# Tuning a nanobody against a ribonuclease P protein

The target is the ribonuclease P protein component from Chloroflexota: MKRAFRLRQATDFSRVRRNGKSFPHPLVVLVALPNAEGTLRIGVSAGKAVGTAVVRNRAKRQLRASIDQLLPSLASGWDLIFLARGPIRDADFDQISTGVRSVLQRAGLLQRESAELNDRARLLH

The starting binder is a nanobody: QVQLQESGGGSVQPGGSLTLSCAASGYDLNAARFGWFRQAPGKENEGVAAIWWIIGFTTYADSVKGRFTISRDNAKDTVYLRMNSLKPEDTAIYYCASSRGGGGLSGPYKYWGQGTQVTVSS

Backbone model:
Amino acid sequence: MKRAFRLRQATDFSRVRRNGKSFPHPLVVLVALPNAEGTLRIGVSAGKAVGTAVVRNRAKRQLRASIDQLLPSLASGWDLIFLARGPIRDADFDQISTGVRSVLQRAGLLQRESAELNDRARLLH
Amino acid sequence: QVQLQESGGGSVQPGGSLTLSCAASGYDLNAARFGWFRQAPGKENEGVAAIWWIIGFTTYADSVKGRFTISRDNAKDTVYLRMNSLKPEDTAIYYCASSRGGGGLSGPYKYWGQGTQVTVSS
């Protein structure tokens, strides 16, 4: 499966958390850091505040699914970490998806897919 | 229609300072990344500095770190490059460029200005 590369190494998470900018939401925190590789790399984390291992794994799956829906709107060149917060355990998928979109919008990381096409179409007159 | 217009170029003695401006019009700046690039005669285009409009990160080429500062003015939709301690090797045409996404100086840039000449004469 070809998707955004996963951030998996503890040193990558630490580097992004230390050097990135944070964008909080009641359900999730985004930490974003641009990278020189020009690729899109995404990590998801759920700590003890979210609950048991079963609950944490479910939260991570819901976050990944929400992020997957937005991948076409995400530009390359970013290291992103999504940190689940405790209240996510009680959230449904629509609430999680709204939270993920909100933090990405506030960080200025969503690109409008049709904006460049609209500009290109007008130029091609 | 997206337009980038550079200004502020000129001639200066070594050790001098210049500030370049890049006025942007014609598109939504929310996810915009701006870069300054330069090209000396007979040389390849070189990334100098970049800034992300909303998130506010900056990055610099090693050759200009500590001497150049990139910044933005939200009210004027303008990006600046303040160049201090200029050297003859900084002589080049300087271009403002913009695109969306990450990648900093190594990412692709879709929109380009016309360029402004900076000359540092010995």

Residues are numbered sequentially along each chain, not by an antibody scheme. Every structure and binding effect described here is computed rather than measured.

The site combines a patch of strands with nearby loops. The binder's CDR2 sets W52, I55 and F57 against a surface that includes target K21, F23, L33, P34 and W78. In CDR3, binder G102 and G103 make backbone hydrogen bonds with target S76 and G77. Salt bridges join binder D28 to target R112 and binder K110 to target E116.

Each design is built on, and compared with, the reference, meaning the best binder so far.

## The strand patch and CDR3

The first design combines F57->Y and G102->H. Binder F57 rests against target G20, K21, L33, P34 and W78, while binder G102 pairs with the backbone of target S76. The variant's predicted binding falls far below that of the reference. It has no reliable placement on the target, so its contacts cannot be read. The added hydroxyl or the bulky histidine may interfere, but their effects cannot be separated.

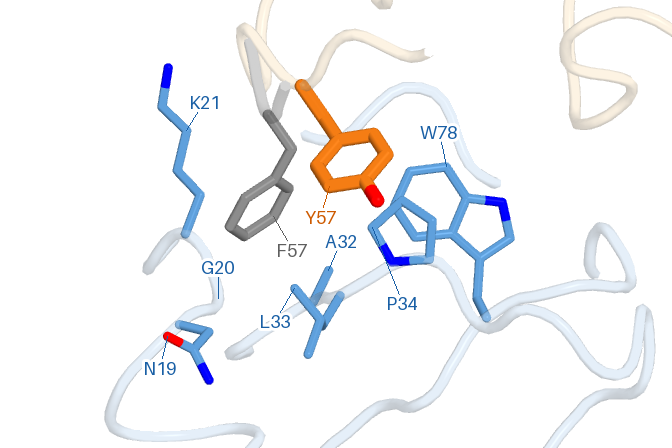
F57->Y is shown with the old side chain in gray, the new one in orange, and target residues including K21, L33, P34 and W78 in blue. Dashes in these pictures mark polar contacts in a single prediction; some don't hold up in repeat predictions, and the text doesn't count them.

S106->A removes a hydroxyl from a CDR3 residue that has no lasting contact with the target. The prediction classifies this mutation as affinity-reducing. Alanine makes no lasting contact either, so the contacts do not explain the loss.

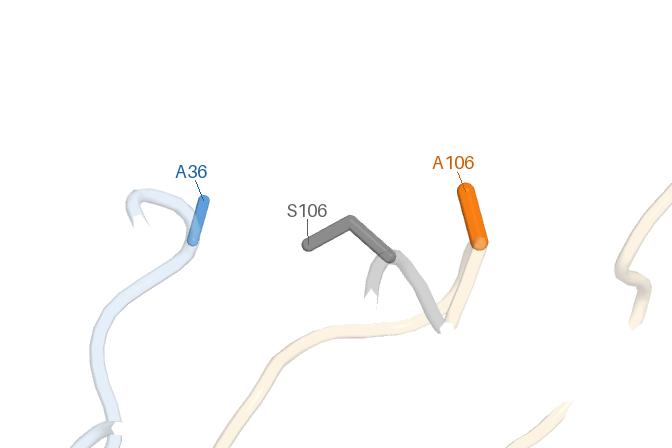
Binder S106->A is shown with target A36.

S99->G removes the side chain of another CDR3 serine without a stable target partner. Against the reference, it is predicted to win on binding by a wide margin, and this design becomes the new reference. Glycine gains no partner, so the benefit is probably indirect: its backbone freedom may let the loop adopt a more suitable shape.

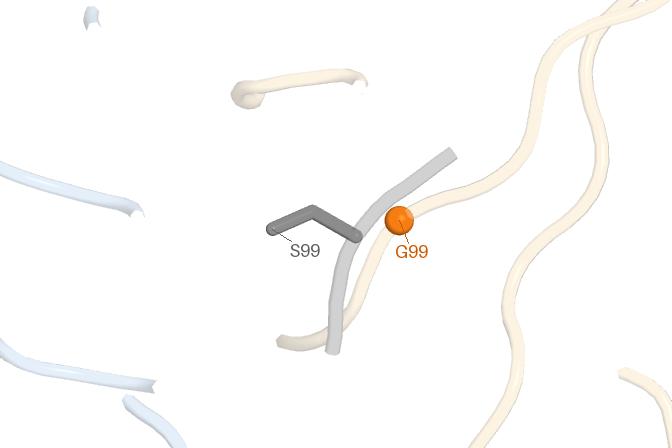
Binder S99->G is shown with no target residue near enough to draw.

## Around the target's loops

The next design pairs I54->L in CDR2 with G103->V in CDR3. In the reference, binder I54 lies against target A107 and G108, and binder G103 now only brushes target N35 and G77. Carrying both mutations, the binder is expected to bind far worse than the reference. No dependable bound arrangement emerges. Leucine's different branching may fit poorly, or valine may restrict the CDR3 backbone too much.

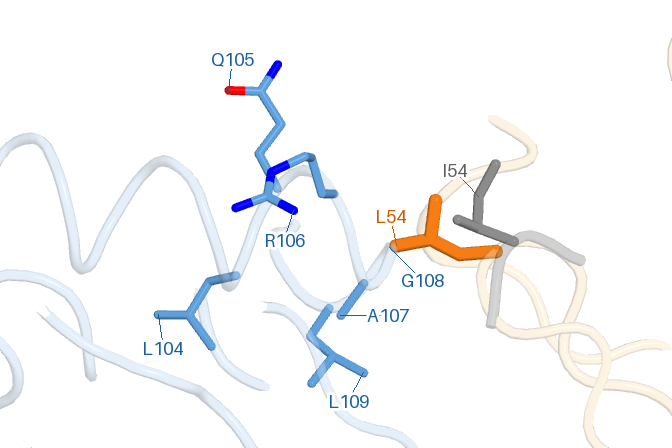
Binder I54->L is overlaid on the earlier design's pose, near target R106, A107, G108 and L109.

G107->A adds a methyl group to a binder CDR3 residue that does not consistently meet the target. The modelling suggests that it has little effect on recognition, and glycine stays. Alanine also finds no regular partner, and the loop apparently has room for it.

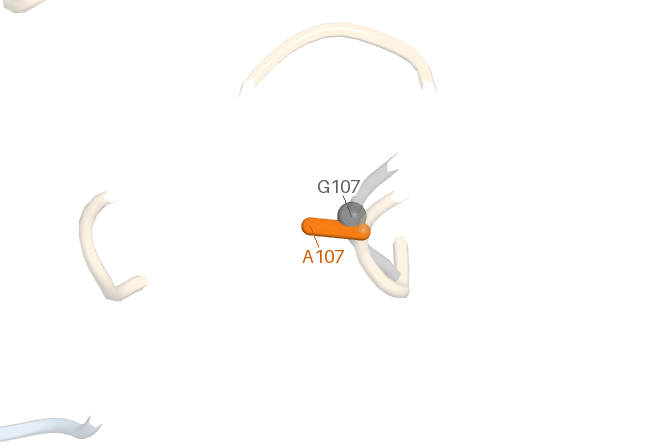
Binder G107->A appears without any target residue in drawing range.

A31->N in CDR1 comes together with G102->V. Binder A31 grazes target G108 through Q111, and binder G102 holds its backbone bond to target S76. Introducing the pair is predicted to lower binding sharply. The complex is too uncertain to inspect. Both designs that replace G102 fare badly, which hints that its backbone pairing needs glycine, although each carries a second mutation.

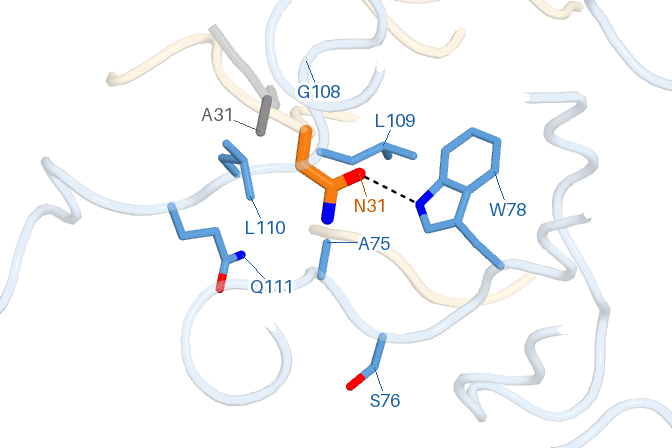
Binder A31->N is shown with target S76, W78 and G108 through Q111.

Another design joins A31->L to R100->Q. Binder A31 lightly contacts that same target loop, where binder R100 leans on target Q111. In predicted binding, this variant greatly underperforms the reference. Leucine now presses on target G108, L110 and Q111, and the new glutamine keeps the contact with target Q111. More contact is therefore no guarantee of improvement. Leucine may crowd the loop, or arginine's charge and reach may be missed.

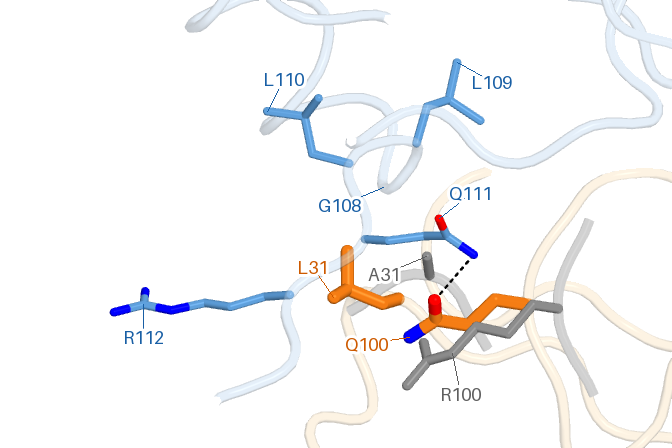
Binder A31->L and R100->Q are shown beside target G108 through R112.

A31->S and I54->V approach this region from two CDRs. Binder A31 skims target G108 through Q111, while binder I54 sits against target A107 and G108. The pair is computed to be affinity-enhancing, and both mutations join S99->G in the reference. Serine keeps the light contacts, and valine rests on target G108. Compact side chains may suit a surface where glycine leaves the target backbone exposed, but the contacts show no clear gain and neither mutation can be credited alone.

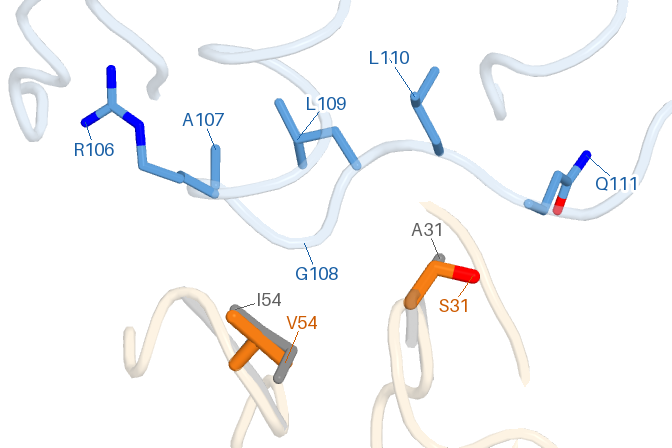
Binder A31->S and I54->V are shown with target R106 through Q111.

## The surface around target W78

I55->P changes a CDR2 residue with two roles: its backbone hydrogen-bonds to target K21, and its side chain nestles against target F23, W78 and A107. Against the reference, the mutation is predicted to lose heavily on binding. No convincing binding position is found. Proline lacks an amide hydrogen, constrains the backbone and has less reach than isoleucine, so it could disturb both roles.

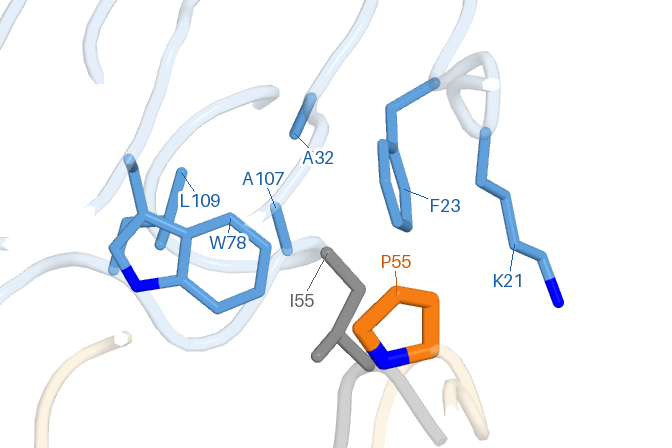
Binder I55->P is shown among target K21, F23, W78 and A107.

N30->I and G101->P alter CDR1 and CDR3 together. Binder N30 has glancing contact with target G108 and L110, as binder G101 does with target A75, S76 and W78. With these mutations, the binder is modelled to bind much worse than the reference. Its placement is unresolved. Proline may stiffen a loop that needs to bend, though the loss of polar asparagine could also matter.

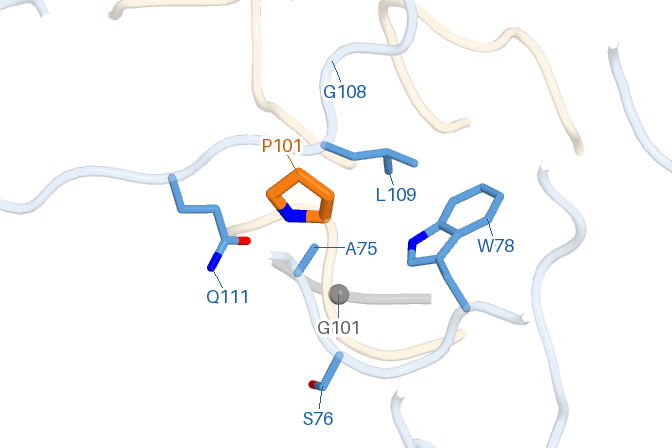
Binder G101->P is shown near target A75, S76 and W78.

I55->V and G56->S change neighbours in CDR2. Binder I55 bonds to target K21 and contacts target F23, W78 and A107, while binder G56 just reaches target K21. The model suggests that the pair strongly hinders recognition. Valine retains target F23 and W78 but loses A107 and the hydrogen bond, and serine has no persistent contact. The binder also shifts, and its F57 loses contact with target A32. One or both mutations probably change how CDR2 is seated.

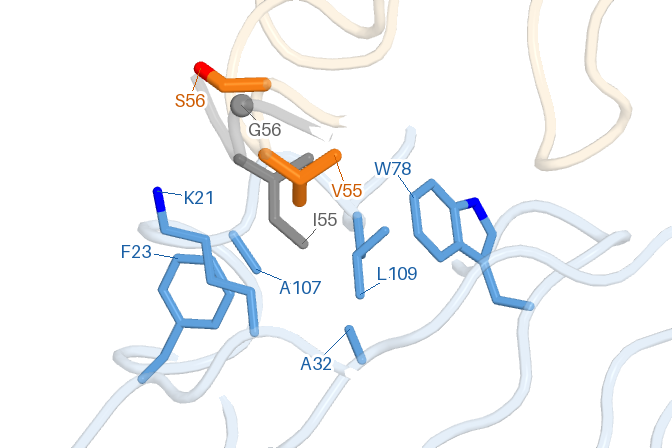
Binder I55->V and G56->S are shown with target K21, F23, A32, W78 and A107.

F57->N replaces a binder ring that spans target G20, K21, A32, L33, P34 and W78. Introducing it is expected to reduce binding severely. No trustworthy complex results. A small polar amide probably cannot cover this broad, largely nonpolar surface as phenylalanine does.

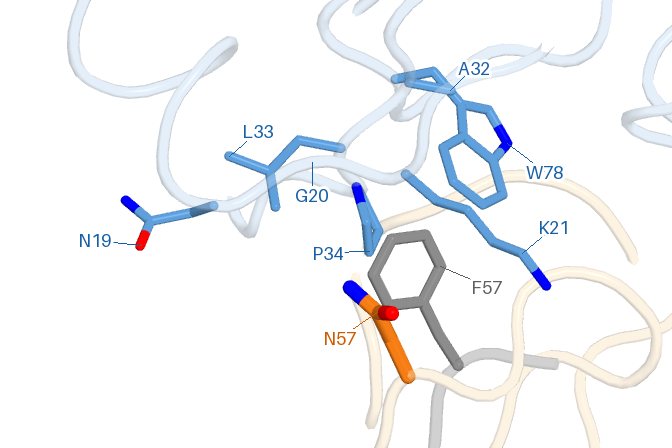
Binder F57->N is shown against target G20, K21, A32, L33, P34 and W78.

I55->N puts the same amide at the binder position that bonds to target K21 and fits against target F23, W78 and A107. The variant's computed binding trails the reference by a long way. Its contacts cannot be assigned with confidence. Asparagine pays a cost for leaving water, and these hydrophobic neighbours likely offer little in return.

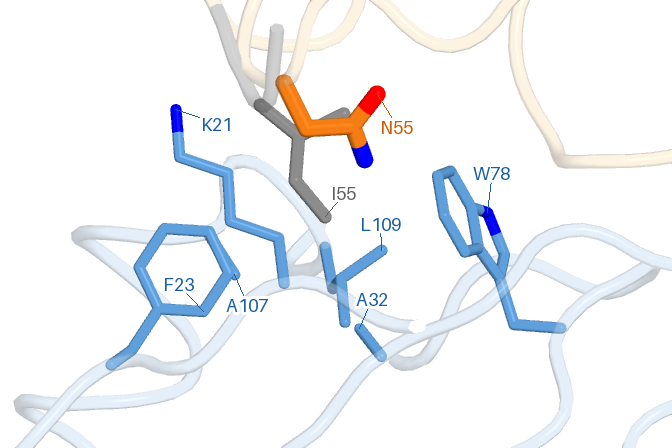
Binder I55->N is shown with target K21, F23, W78 and A107.

I55->V now appears alone, trimming one carbon from the side chain that meets target F23, W78 and A107. It is classed as strongly affinity-reducing in the prediction. Valine again keeps target F23 and W78 while losing A107 and the bond to K21. Binder V54 picks up target A107, but binder F57 loses target A32. The valine thus causes a large predicted loss without G56->S. Taken together, the variants at this position suggest that isoleucine's full hydrophobic shape helps align the surrounding loop.

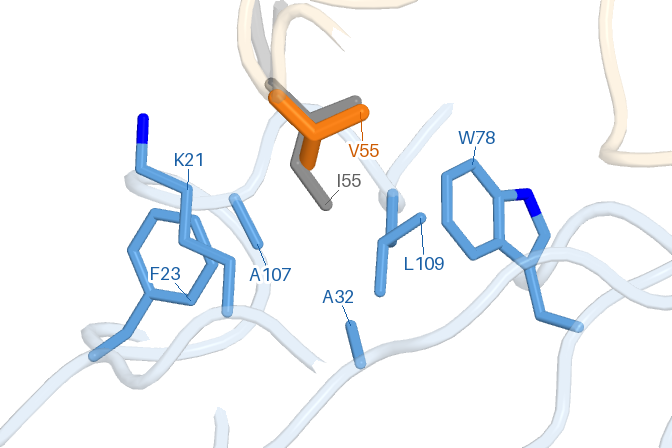
Binder I55->V is shown with target K21, F23, A32, W78 and A107.

## Beside target N35 and K21

G103->Q gives a long polar side chain to the CDR3 glycine that brushes target N35 and G77. Against the reference, it is predicted to win on binding, and it is carried forward. Glutamine hydrogen-bonds to the backbone of target A36 and lies against target A36 and G38. Loops often expose backbone groups, and reaching one with a flexible amide plausibly explains the gain. The valine tried here earlier, alongside I54->L, has no side-chain group for such a bond.

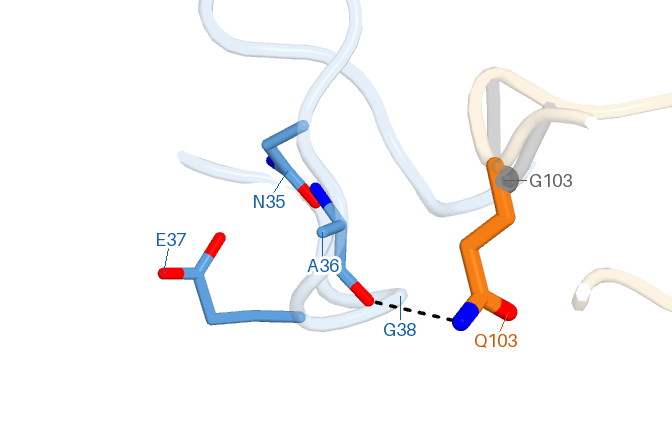
Binder G103->Q is shown beside target N35, A36, E37 and G38.

G56->D places a negative charge where the binder's glycine lightly touches target K21. Carrying it, the binder is predicted to bind worse than the reference. Aspartate settles against target K21 and makes a backbone hydrogen bond to it, but binder I55 loses its own bond to that lysine and its contact with target A107. The new interaction seems to displace more valuable ones.

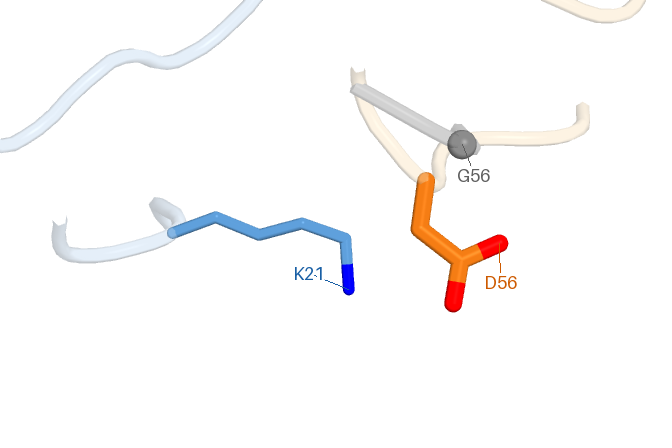
Binder G56->D is shown with target K21.

## The whole interface

The best design overall carries A31->S, I54->V, S99->G and G103->Q, and is predicted to bind far better than the starting nanobody, with a confidently modelled interface.

Its sequence is: QVQLQESGGGSVQPGGSLTLSCAASGYDLNSARFGWFRQAPGKENEGVAAIWWVIGFTTYADSVKGRFTISRDNAKDTVYLRMNSLKPEDTAIYYCASGRGGQGLSGPYKYWGQGTQVTVSS

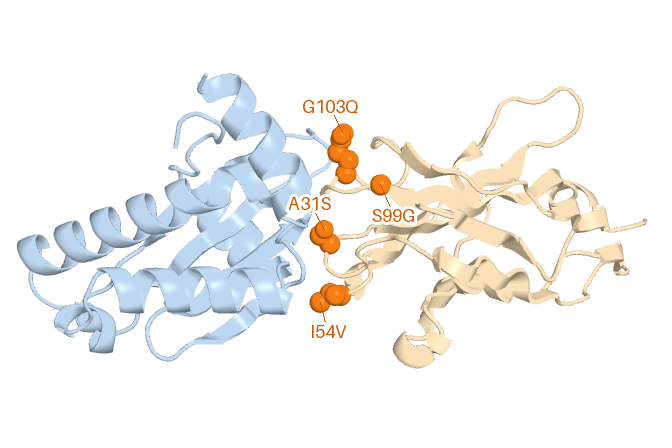
The final complex shows the target in pale blue and the binder in pale orange, with side chains that differ from the start as orange spheres.

For this target, the predictions favor a hydrophobic CDR2 core around target F23, P34 and W78. That means aromatic rings at binder W52 and F57, although W52 is never varied, and isoleucine at 55 with its backbone bond to target K21 intact. Shorter or polar residues at 55 and a small polar residue at 57 are best avoided, and glycine remains the preferred residue at 56.

Along the target loop from G108 to Q111, the predictions favor compact binder S31 and V54 as a pair, with binder R100 retained against target Q111 and binder D28 against target R112. In CDR3, they favor glycine at 99, serine over alanine at 106, and glutamine at 103 to reach the backbone of target A36. Keeping binder G101 and G102 is prudent, though that evidence comes only from paired mutations. Throughout, they favor added contacts only where the existing CDR2 interactions stay in place.